Successive mutations of a nanobody against a methyltransferase domain-containing protein

The target was a methyltransferase domain-containing protein, or possibly one domain of it: MTLAVRDDRLAELMDDPDCDPDALRATLRRFGTVNRLVSGWGVVYRTRLRPHLRALGRPAHVLDIGSGGGDLVARLAAAARHDGLEVTWTGIDPDPRAHEVATARGPIATASFRRSDAATLVAEGRTYDAVLSNHVLHHLGDDLPAFAEESLTLSRGIVLHSDIARSRLAYGLYAVGITPFERGTFLRTDGLRSIRRSYTRAELAAALEDSSRGAWTVQMPVPFRLVAVGRGRA

The starting nanobody, numbered sequentially rather than by an antibody scheme, was: QVQLVESGGGLVQPGGSLRLSCAASRSLDPGYKMGWYRQAPGKERESVASHYGLGATYYADSVKGRFTISRDNAKNTVYLQMNSLKPEDTAVYYCTTKYYYSAPRSWGQGTQVTVSS

Co-folded model of the target and the binder:
Amino acid sequence: MTLAVRDDRLAELMDDPDCDPDALRATLRRFGTVNRLVSGWGVVYRTRLRPHLRALGRPAHVLDIGSGGGDLVARLAAAARHDGLEVTWTGIDPDPRAHEVATARGPIATASFRRSDAATLVAEGRTYDAVLSNHVLHHLGDDLPAFAEESLTLSRGIVLHSDIARSRLAYGLYAVGITPFERGTFLRTDGLRSIRRSYTRAELAAALEDSSRGAWTVQMPVPFRLVAVGRGRA
Amino acid sequence: QVQLVESGGGLVQPGGSLRLSCAASRSLDPGYKMGWYRQAPGKERESVASHYGLGATYYADSVKGRFTISRDNAKNTVYLQMNSLKPEDTAVYYCTTKYYYSAPRSWGQGTQVTVSS
Repeated sequence: MTLAVRDDRLAELMDDPDCDPDALRATLRRFGTVNRLVSGWGVVYRTRLRPHLRALGRPAHVLDIGSGGGDLVARLAAAARHDGLEVTWTGIDPDPRAHEVATARGPIATASFRRSDAATLVAEGRTYDAVLSNHVLHHLGDDLPAFAEESLTLSRGIVLHSDIARSRLAYGLYAVGITPFERGTFLRTDGLRSIRRSYTRAELAAALEDSSRGAWTVQMPVPFRLVAVGRGRA
Repeated sequence: QVQLVESGGGLVQPGGSLRLSCAASRSLDPGYKMGWYRQAPGKERESVASHYGLGATYYADSVKGRFTISRDNAKNTVYLQMNSLKPEDTAVYYCTTKYYYSAPRSWGQGTQVTVSS
């Protein structure tokens, strides 16, 4: 196995519609804990999302594309409320199993989850003050250009796509560090496969420039994480 | 693993019509994106049309207004109705499916469409 080249042909176990439903639900429920430890969204929120929302000076509506079990929406909704921001959140995911987990979380007063995708929201003419995704980019393959354009079309403000940066060190650290959280879930196998499928900073920057010249800046806000920052066109 | 079988390709005169069909080997959740790519000799593969399953469709600019994608979930089949065909539409057409935010994409073996007088 080598990490020199992106392996975009790997399937994740949770992507199988026939996978163990108990393992899938456990995986989606534990994403919140894993993401707090490894995603760097605390930094991204404080340095990119929060300043943008404050500058609006009005109630805001934020979209999370590929929201899964809703862990990021729940975390950011709590953070924004703590910071005194009036924000409504929408999470979308086309996977009915992810939607079931998200809705089973119980109500979040300022958030809703819809079984949908970005292309559908574009077709409906919807727009949002900010558009986010987490762990979606490495799944897209040939769909990356269309997804990038959809996300820019949906945003009146910023677009923030976060994912893992591919590296041998990230792979090794994840393989060891996930052990206490992995029982009964897909977190170890699919997390390691996600790293193998992920972009480097240079690869992602090149792919986004080819599709939308000048629209994106790719940063590494914390070790092993990429964020693509885009300027919305809505 | 989903297997995709295309049919409906062939030779047609400019201005003519063809209907491509692509059957999936198993029932697919509506969240699966199904669609068509094409590849002409010496050119890169390009997206033609997609049906996102949850309501949205996509068409390349070169085919808008001439091609229509539709989906029959009961038959696990996606169709591409190609009208007003031009010589530039000559290519191998590949059916594809993907759970939109998931990899890998599954591909059919392709069906040849030739538009020539």

All structures and binding outcomes described here were predicted computationally, and none was measured.

The first trial introduced P30→V + L54→S into the binder. P30, in CDR1, grazed target R115, while L54, in CDR2, rested on target P94 and S116. In a word, the predicted effect was neutral, and the starting design remained the incumbent. V30 made only marginal contact, and S54 hydrogen-bonded to target T120, perhaps offsetting the lost leucine packing.

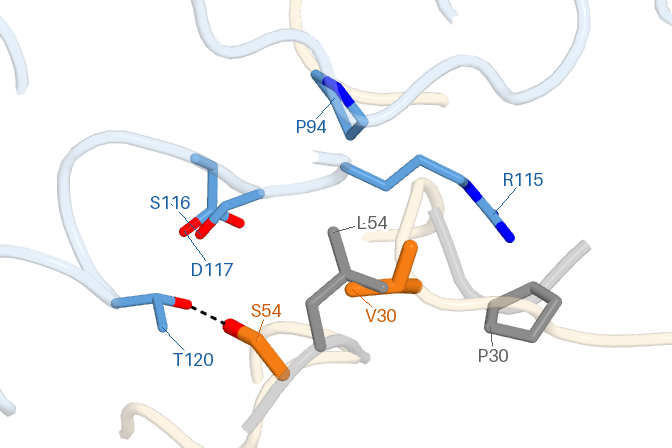
P30→V + L54→S near target P94, R115 and T120, with old side chains gray, new ones orange and target residues blue. Throughout, dashed lines are the polar contacts of just the one model drawn; the text goes by what most predictions agree on, which may be fewer bonds.

The second trial made K98→T + Y101→I in CDR3. K98 had hydrogen-bonded to the backbone of target H139 and L140. Y101 had occupied a largely hydrophobic pocket of target I65, G66, P94, D117, V136 and F147, bonding to the A118 backbone. Predicted affinity was reduced. No reliable pose emerged, but both shorter side chains may have failed to reach those partners.

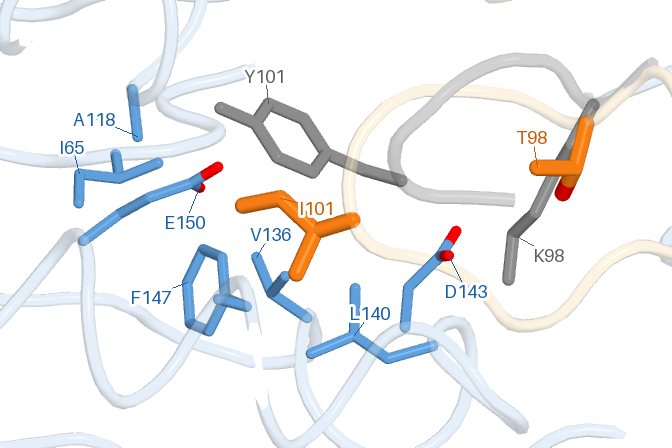
K98→T + Y101→I laid onto the incumbent's pose, near target A118, L140 and F147.

The third trial, L54→D + Y101→M, replaced the leucine beside target P94 and the pocket tyrosine. With these installed, the design was expected to be an inferior binder. Its placement was uncertain, although flexible methionine would offer the pocket neither a flat ring nor a hydroxyl.

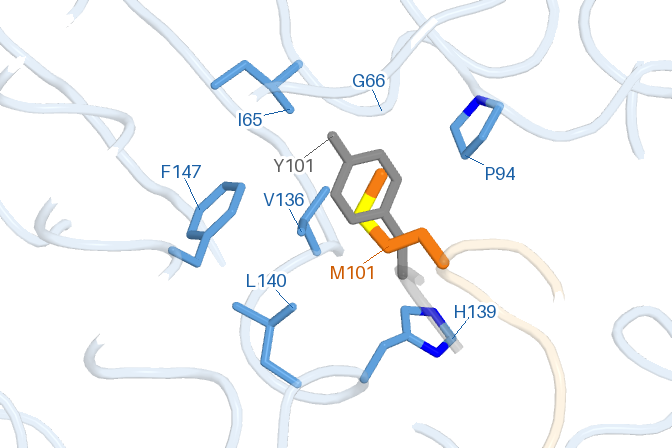
Y101→M among target I65, V136 and F147.

The fourth trial, Y99→K + Y101→Q, exchanged the tyrosine lying against target D95 along with that in the pocket. The modelled association seemed to deteriorate. No pose could be trusted, so the loss of aromatic packing was only a plausible cause.

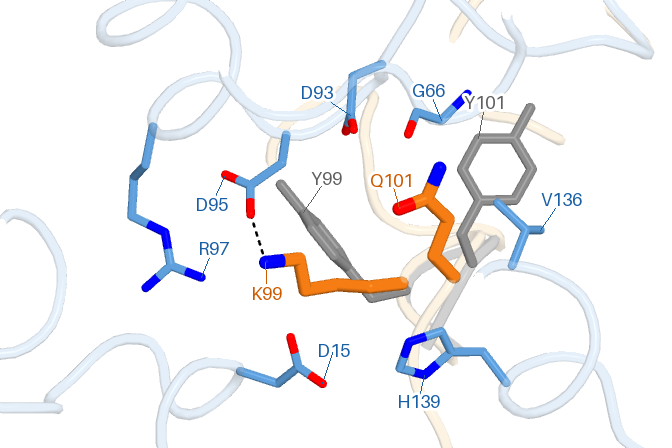
Y99→K + Y101→Q near target D95, V136 and H139.

The fifth trial altered the pocket tyrosine's neighbours with Y100→D + S102→M. Y100 had touched target F147 and hydrogen-bonded to E150, and S102 had bonded to target D15. In the prediction, the pair appeared to compromise binding. The new contacts were unresolved, but aspartate may have been repelled by this acidic surface, and methionine could not donate serine's hydrogen bond.

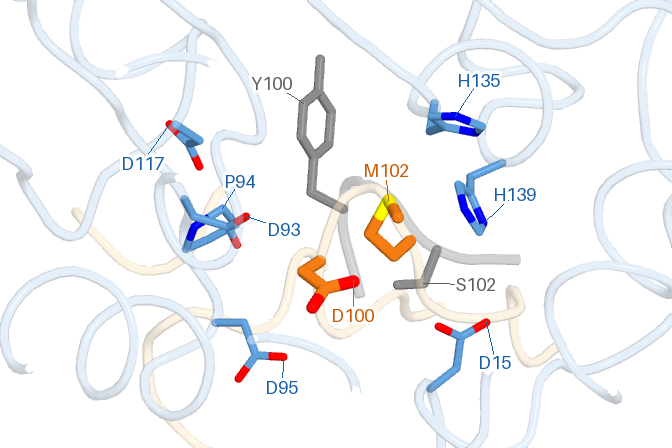
Y100→D + S102→M near target D15, D95 and H139.

The sixth trial, R26→D + S102→W, replaced the CDR1 arginine salt-bridged to target D18 and the serine at target D15. Computed affinity went down, with no dependable pose. Charge reversal presumably turned attraction into repulsion, and tryptophan may have been too bulky.

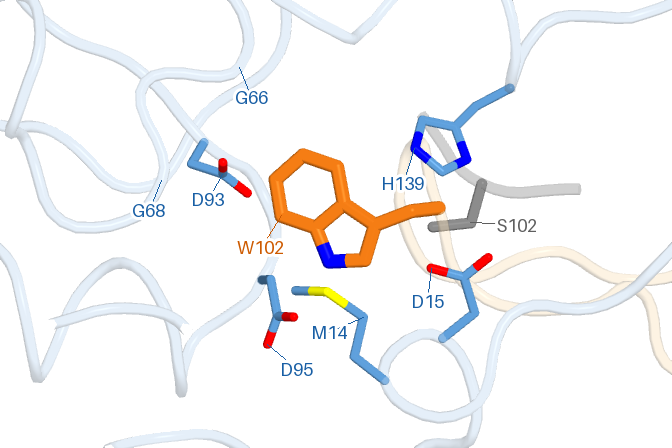
S102→W near target D15, D93 and H139.

The seventh trial combined P30→S + A103→G. P30 lay at the edge of target R115, and A103, in CDR3, brushed target D15, H139 and R197. The prediction could be summed up as better, and this variant became the incumbent. S30 hydrogen-bonded to target R115 and the P94 backbone, and the G103 backbone bonded to target D15. These gains apparently outweighed a lost salt bridge between binder D29 and target R115.

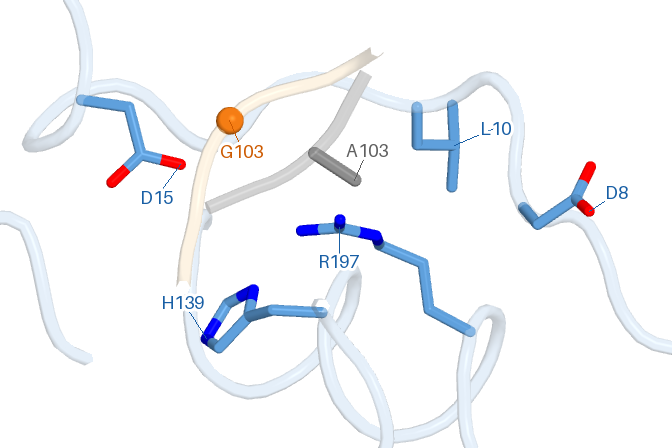
A103→G beside target D15, H139 and R197.

The eighth trial, Y101→L + S102→Y, changed the pocket tyrosine and a serine now bonded to target D15 and H139. Affinity for the target was predicted to fall. L101 touched only target L140, while Y102 lay against target D15 and H139 and bonded to D93. That bond probably could not repay the vacated pocket and the lost link from binder G103 to target D15.

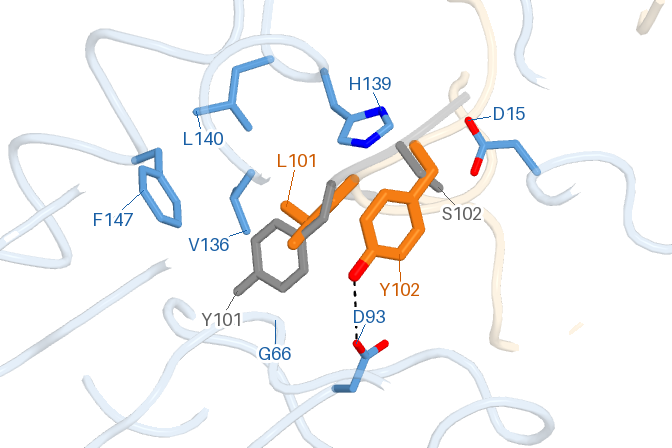
Y101→L + S102→Y near target D15, D93 and L140.

The ninth trial introduced L54→G + P104→I, where L54 had rested on target S116 and P104, in CDR3, on target A11. With both in place, the model indicated a superior binder, which became the incumbent. I104 spread across target R9, L10 and A11, G54 made little contact, and binder G31 gained a backbone hydrogen bond to target P94. The broader packing may have helped, although neither mutation was tested alone.

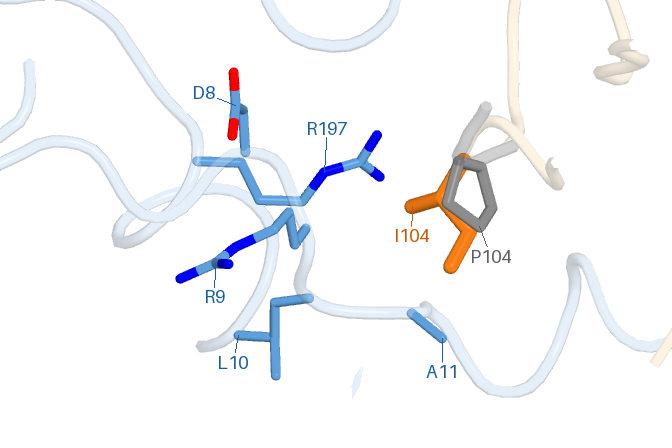
P104→I beside target R9, L10 and A11.

The tenth trial made K98→R + S102→T. In the incumbent, K98 bonded to the target H139 backbone, and S102 only skimmed target D15 and H139. The computed association deteriorated sharply. R98 formed a salt bridge with target D143 and T102 bonded to target D15, but binder R26, D29 and S30 lost contacts with target P17, P96 and P94, respectively. The pose may have shifted at CDR1's expense, though the contacts did not fully explain so large a decline.

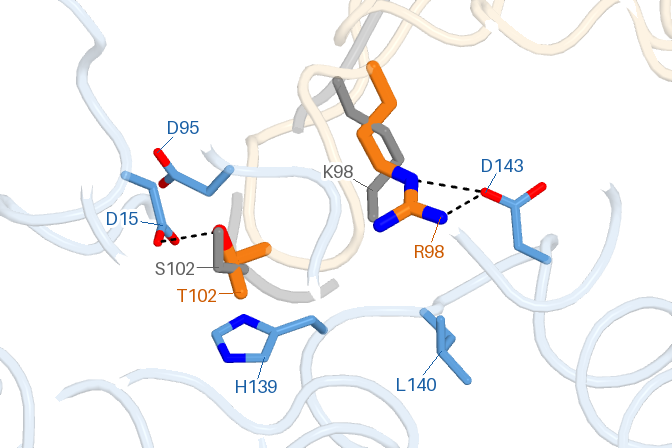
K98→R + S102→T near target D15, H139 and D143.

The eleventh trial, Y58→T + S102→T, paired the same serine replacement with a change at a CDR2 residue lacking any stable target contact. The pair appeared to boost predicted binding and was carried forward. T58 stayed clear of the target, T102 hydrogen-bonded to target D15 and, through its backbone, H139, and binder R105 gained a salt bridge to target D142. Branched threonine may have steadied the loop in this setting, but an indirect effect of T58 remained possible.

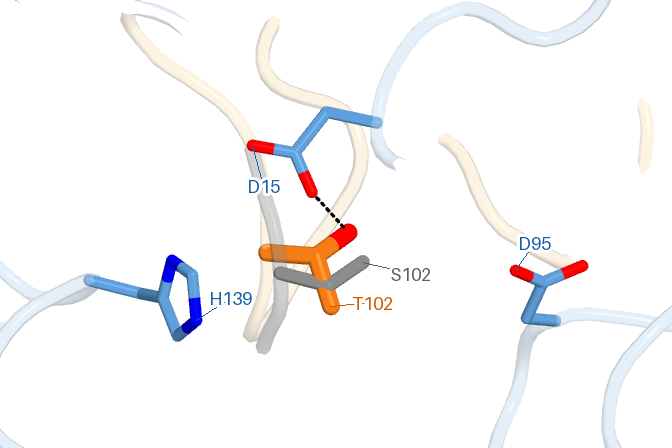
S102→T with target D15, D95 and H139.

The twelfth trial tested A56→G + T102→S. A56, in CDR2, had sat against target A119 and T120, and T102 had linked target D15 and H139. The affinity estimate moved down. G56 made a backbone bond to target T120 in place of the packing, and S102 touched target D15 without bonding. Removing either methyl group could have loosened the fit.

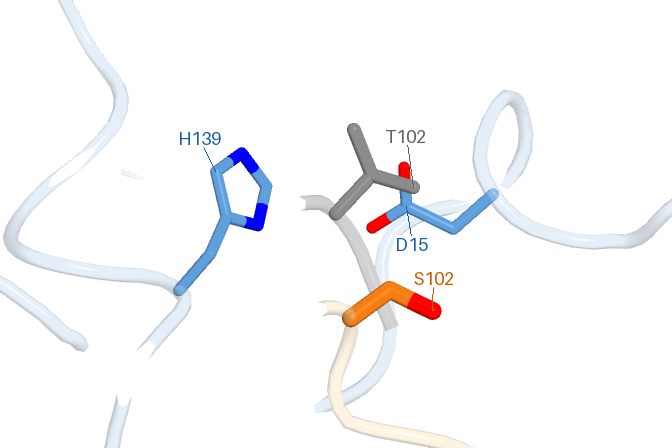
T102→S beside target D15 and H139.

The thirteenth trial, S30→I + Y101→L, replaced the serine bonded to target P94 and R115 together with the pocket tyrosine. In short, the predicted result was far worse. I30 leaned on target R115 without a hydrogen bond. L101 made a backbone bond to target H139 but retained only P94 from the target pocket, suggesting again that leucine could not fill it.

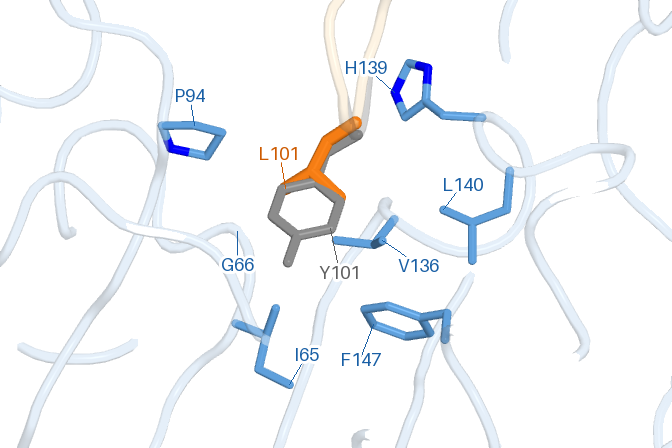
Y101→L among target P94, V136, H139 and F147.

The fourteenth trial, R26→K + T102→S, exchanged the arginine contacting target P17 and D18 and the threonine bonded to target D15 and H139. Predicted affinity was essentially unchanged, and the incumbent stood. K26 kept the salt bridge and S102 kept the hydrogen bonds, so a positive charge and a small hydroxyl side chain seemed sufficient. This cast suspicion on A56→G in the twelfth trial.

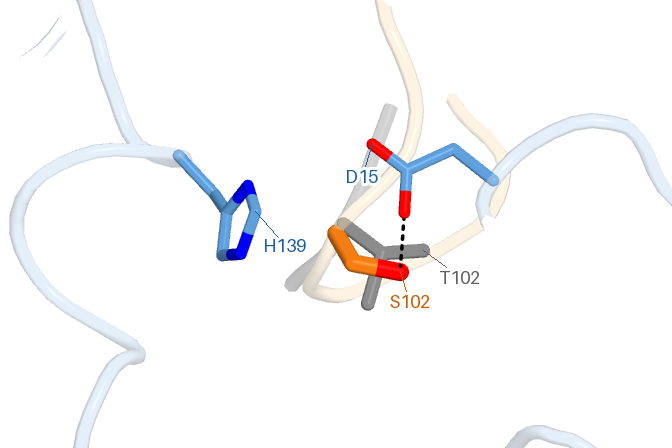
T102→S with target D15 and H139.

The fifteenth trial, G53→R + Y101→D, altered a CDR2 glycine just reaching target D117 and the pocket tyrosine. So modified, the nanobody was expected to be a greatly inferior binder. It could not be placed with confidence, but burying a carboxylate among hydrophobic residues would probably be costly, and arginine may have crowded CDR2.

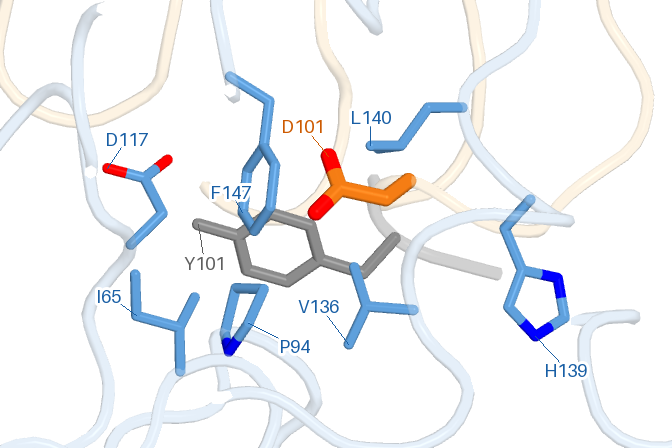
Y101→D among target I65, D117, V136 and F147.

The sixteenth trial made K98→Y + Y101→F. K98 had engaged target H139, L140 and D143, while Y101 bonded to target A118 within the pocket. The modelled association seemed to weaken severely, leaving no credible pose. Phenylalanine kept the ring without the hydroxyl, but that loss could not be separated from the loss of charge at position 98.

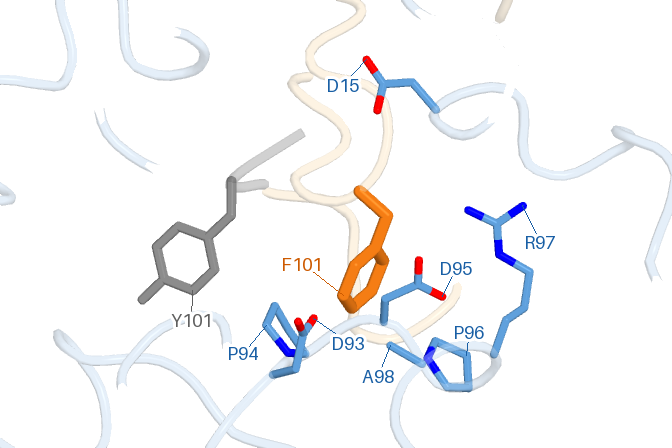
Y101→F laid onto the incumbent's pose, with target D93, P94 and D95.

The seventeenth trial introduced G31→V + K98→R. G31 had shared a backbone hydrogen bond with target P94, and K98 had paired with target D143 and the H139 and L140 backbone. By the computation, the mutations appeared to strengthen binding, and both were kept. R98 preserved those interactions and added packing against target L140. V31 had no stable contact, but CDR1 rearranged: S30 traded its hydrogen bonds for contact with target P96, and binder Y32 settled against target P94 and D117. Either change may have contributed, and the contrast with the tenth trial suggested that arginine's value depended on its surroundings.

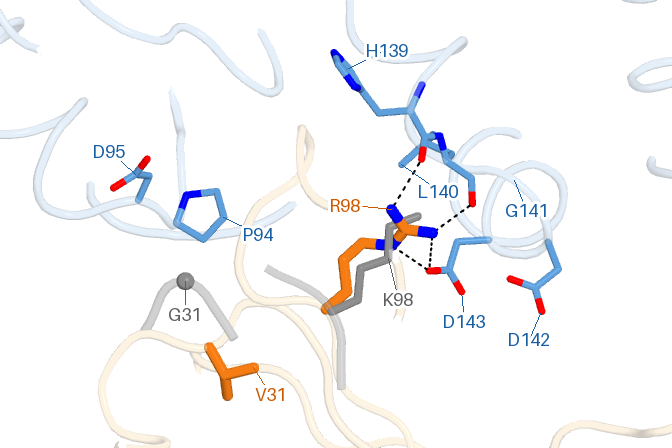
G31→V + K98→R near target P94, L140 and D143.

The best design carried P30→S + G31→V + L54→G + Y58→T + K98→R + S102→T + A103→G + P104→I. It had a confidently modelled interface and was predicted to bind far better than the start. Its sequence was: QVQLVESGGGLVQPGGSLRLSCAASRSLDSVYKMGWYRQAPGKERESVASHYGGGATTYADSVKGRFTISRDNAKNTVYLQMNSLKPEDTAVYYCTTRYYYTGIRSWGQGTQVTVSS

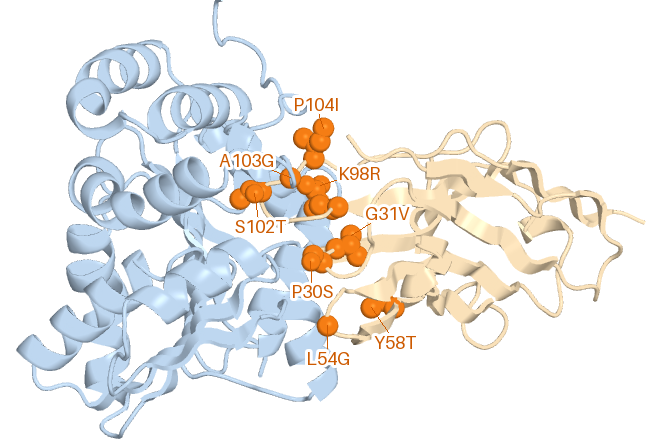
The final complex, with the target pale blue, the binder pale orange and side chains that differ from the start as orange spheres.

The predictions favoured a binder anchored by CDR3, with tyrosine at 101 filling the hydrophobic pocket and bonding to the target A118 backbone. Around it they favoured lysine or arginine at 98 for target H139, L140 and D143, and serine or threonine at 102 for target D15. Positive charges at binder positions 26, 33 and 105 complemented target D18 and D143. Glycine at 103, isoleucine at 104 and alanine retained at 56 accompanied the better designs, although no mutation was tested singly. The predictions disfavoured variants with bulky residues at 102, no charge at 98 or new aspartates facing this acidic surface and, most consistently, every variant that replaced binder Y101.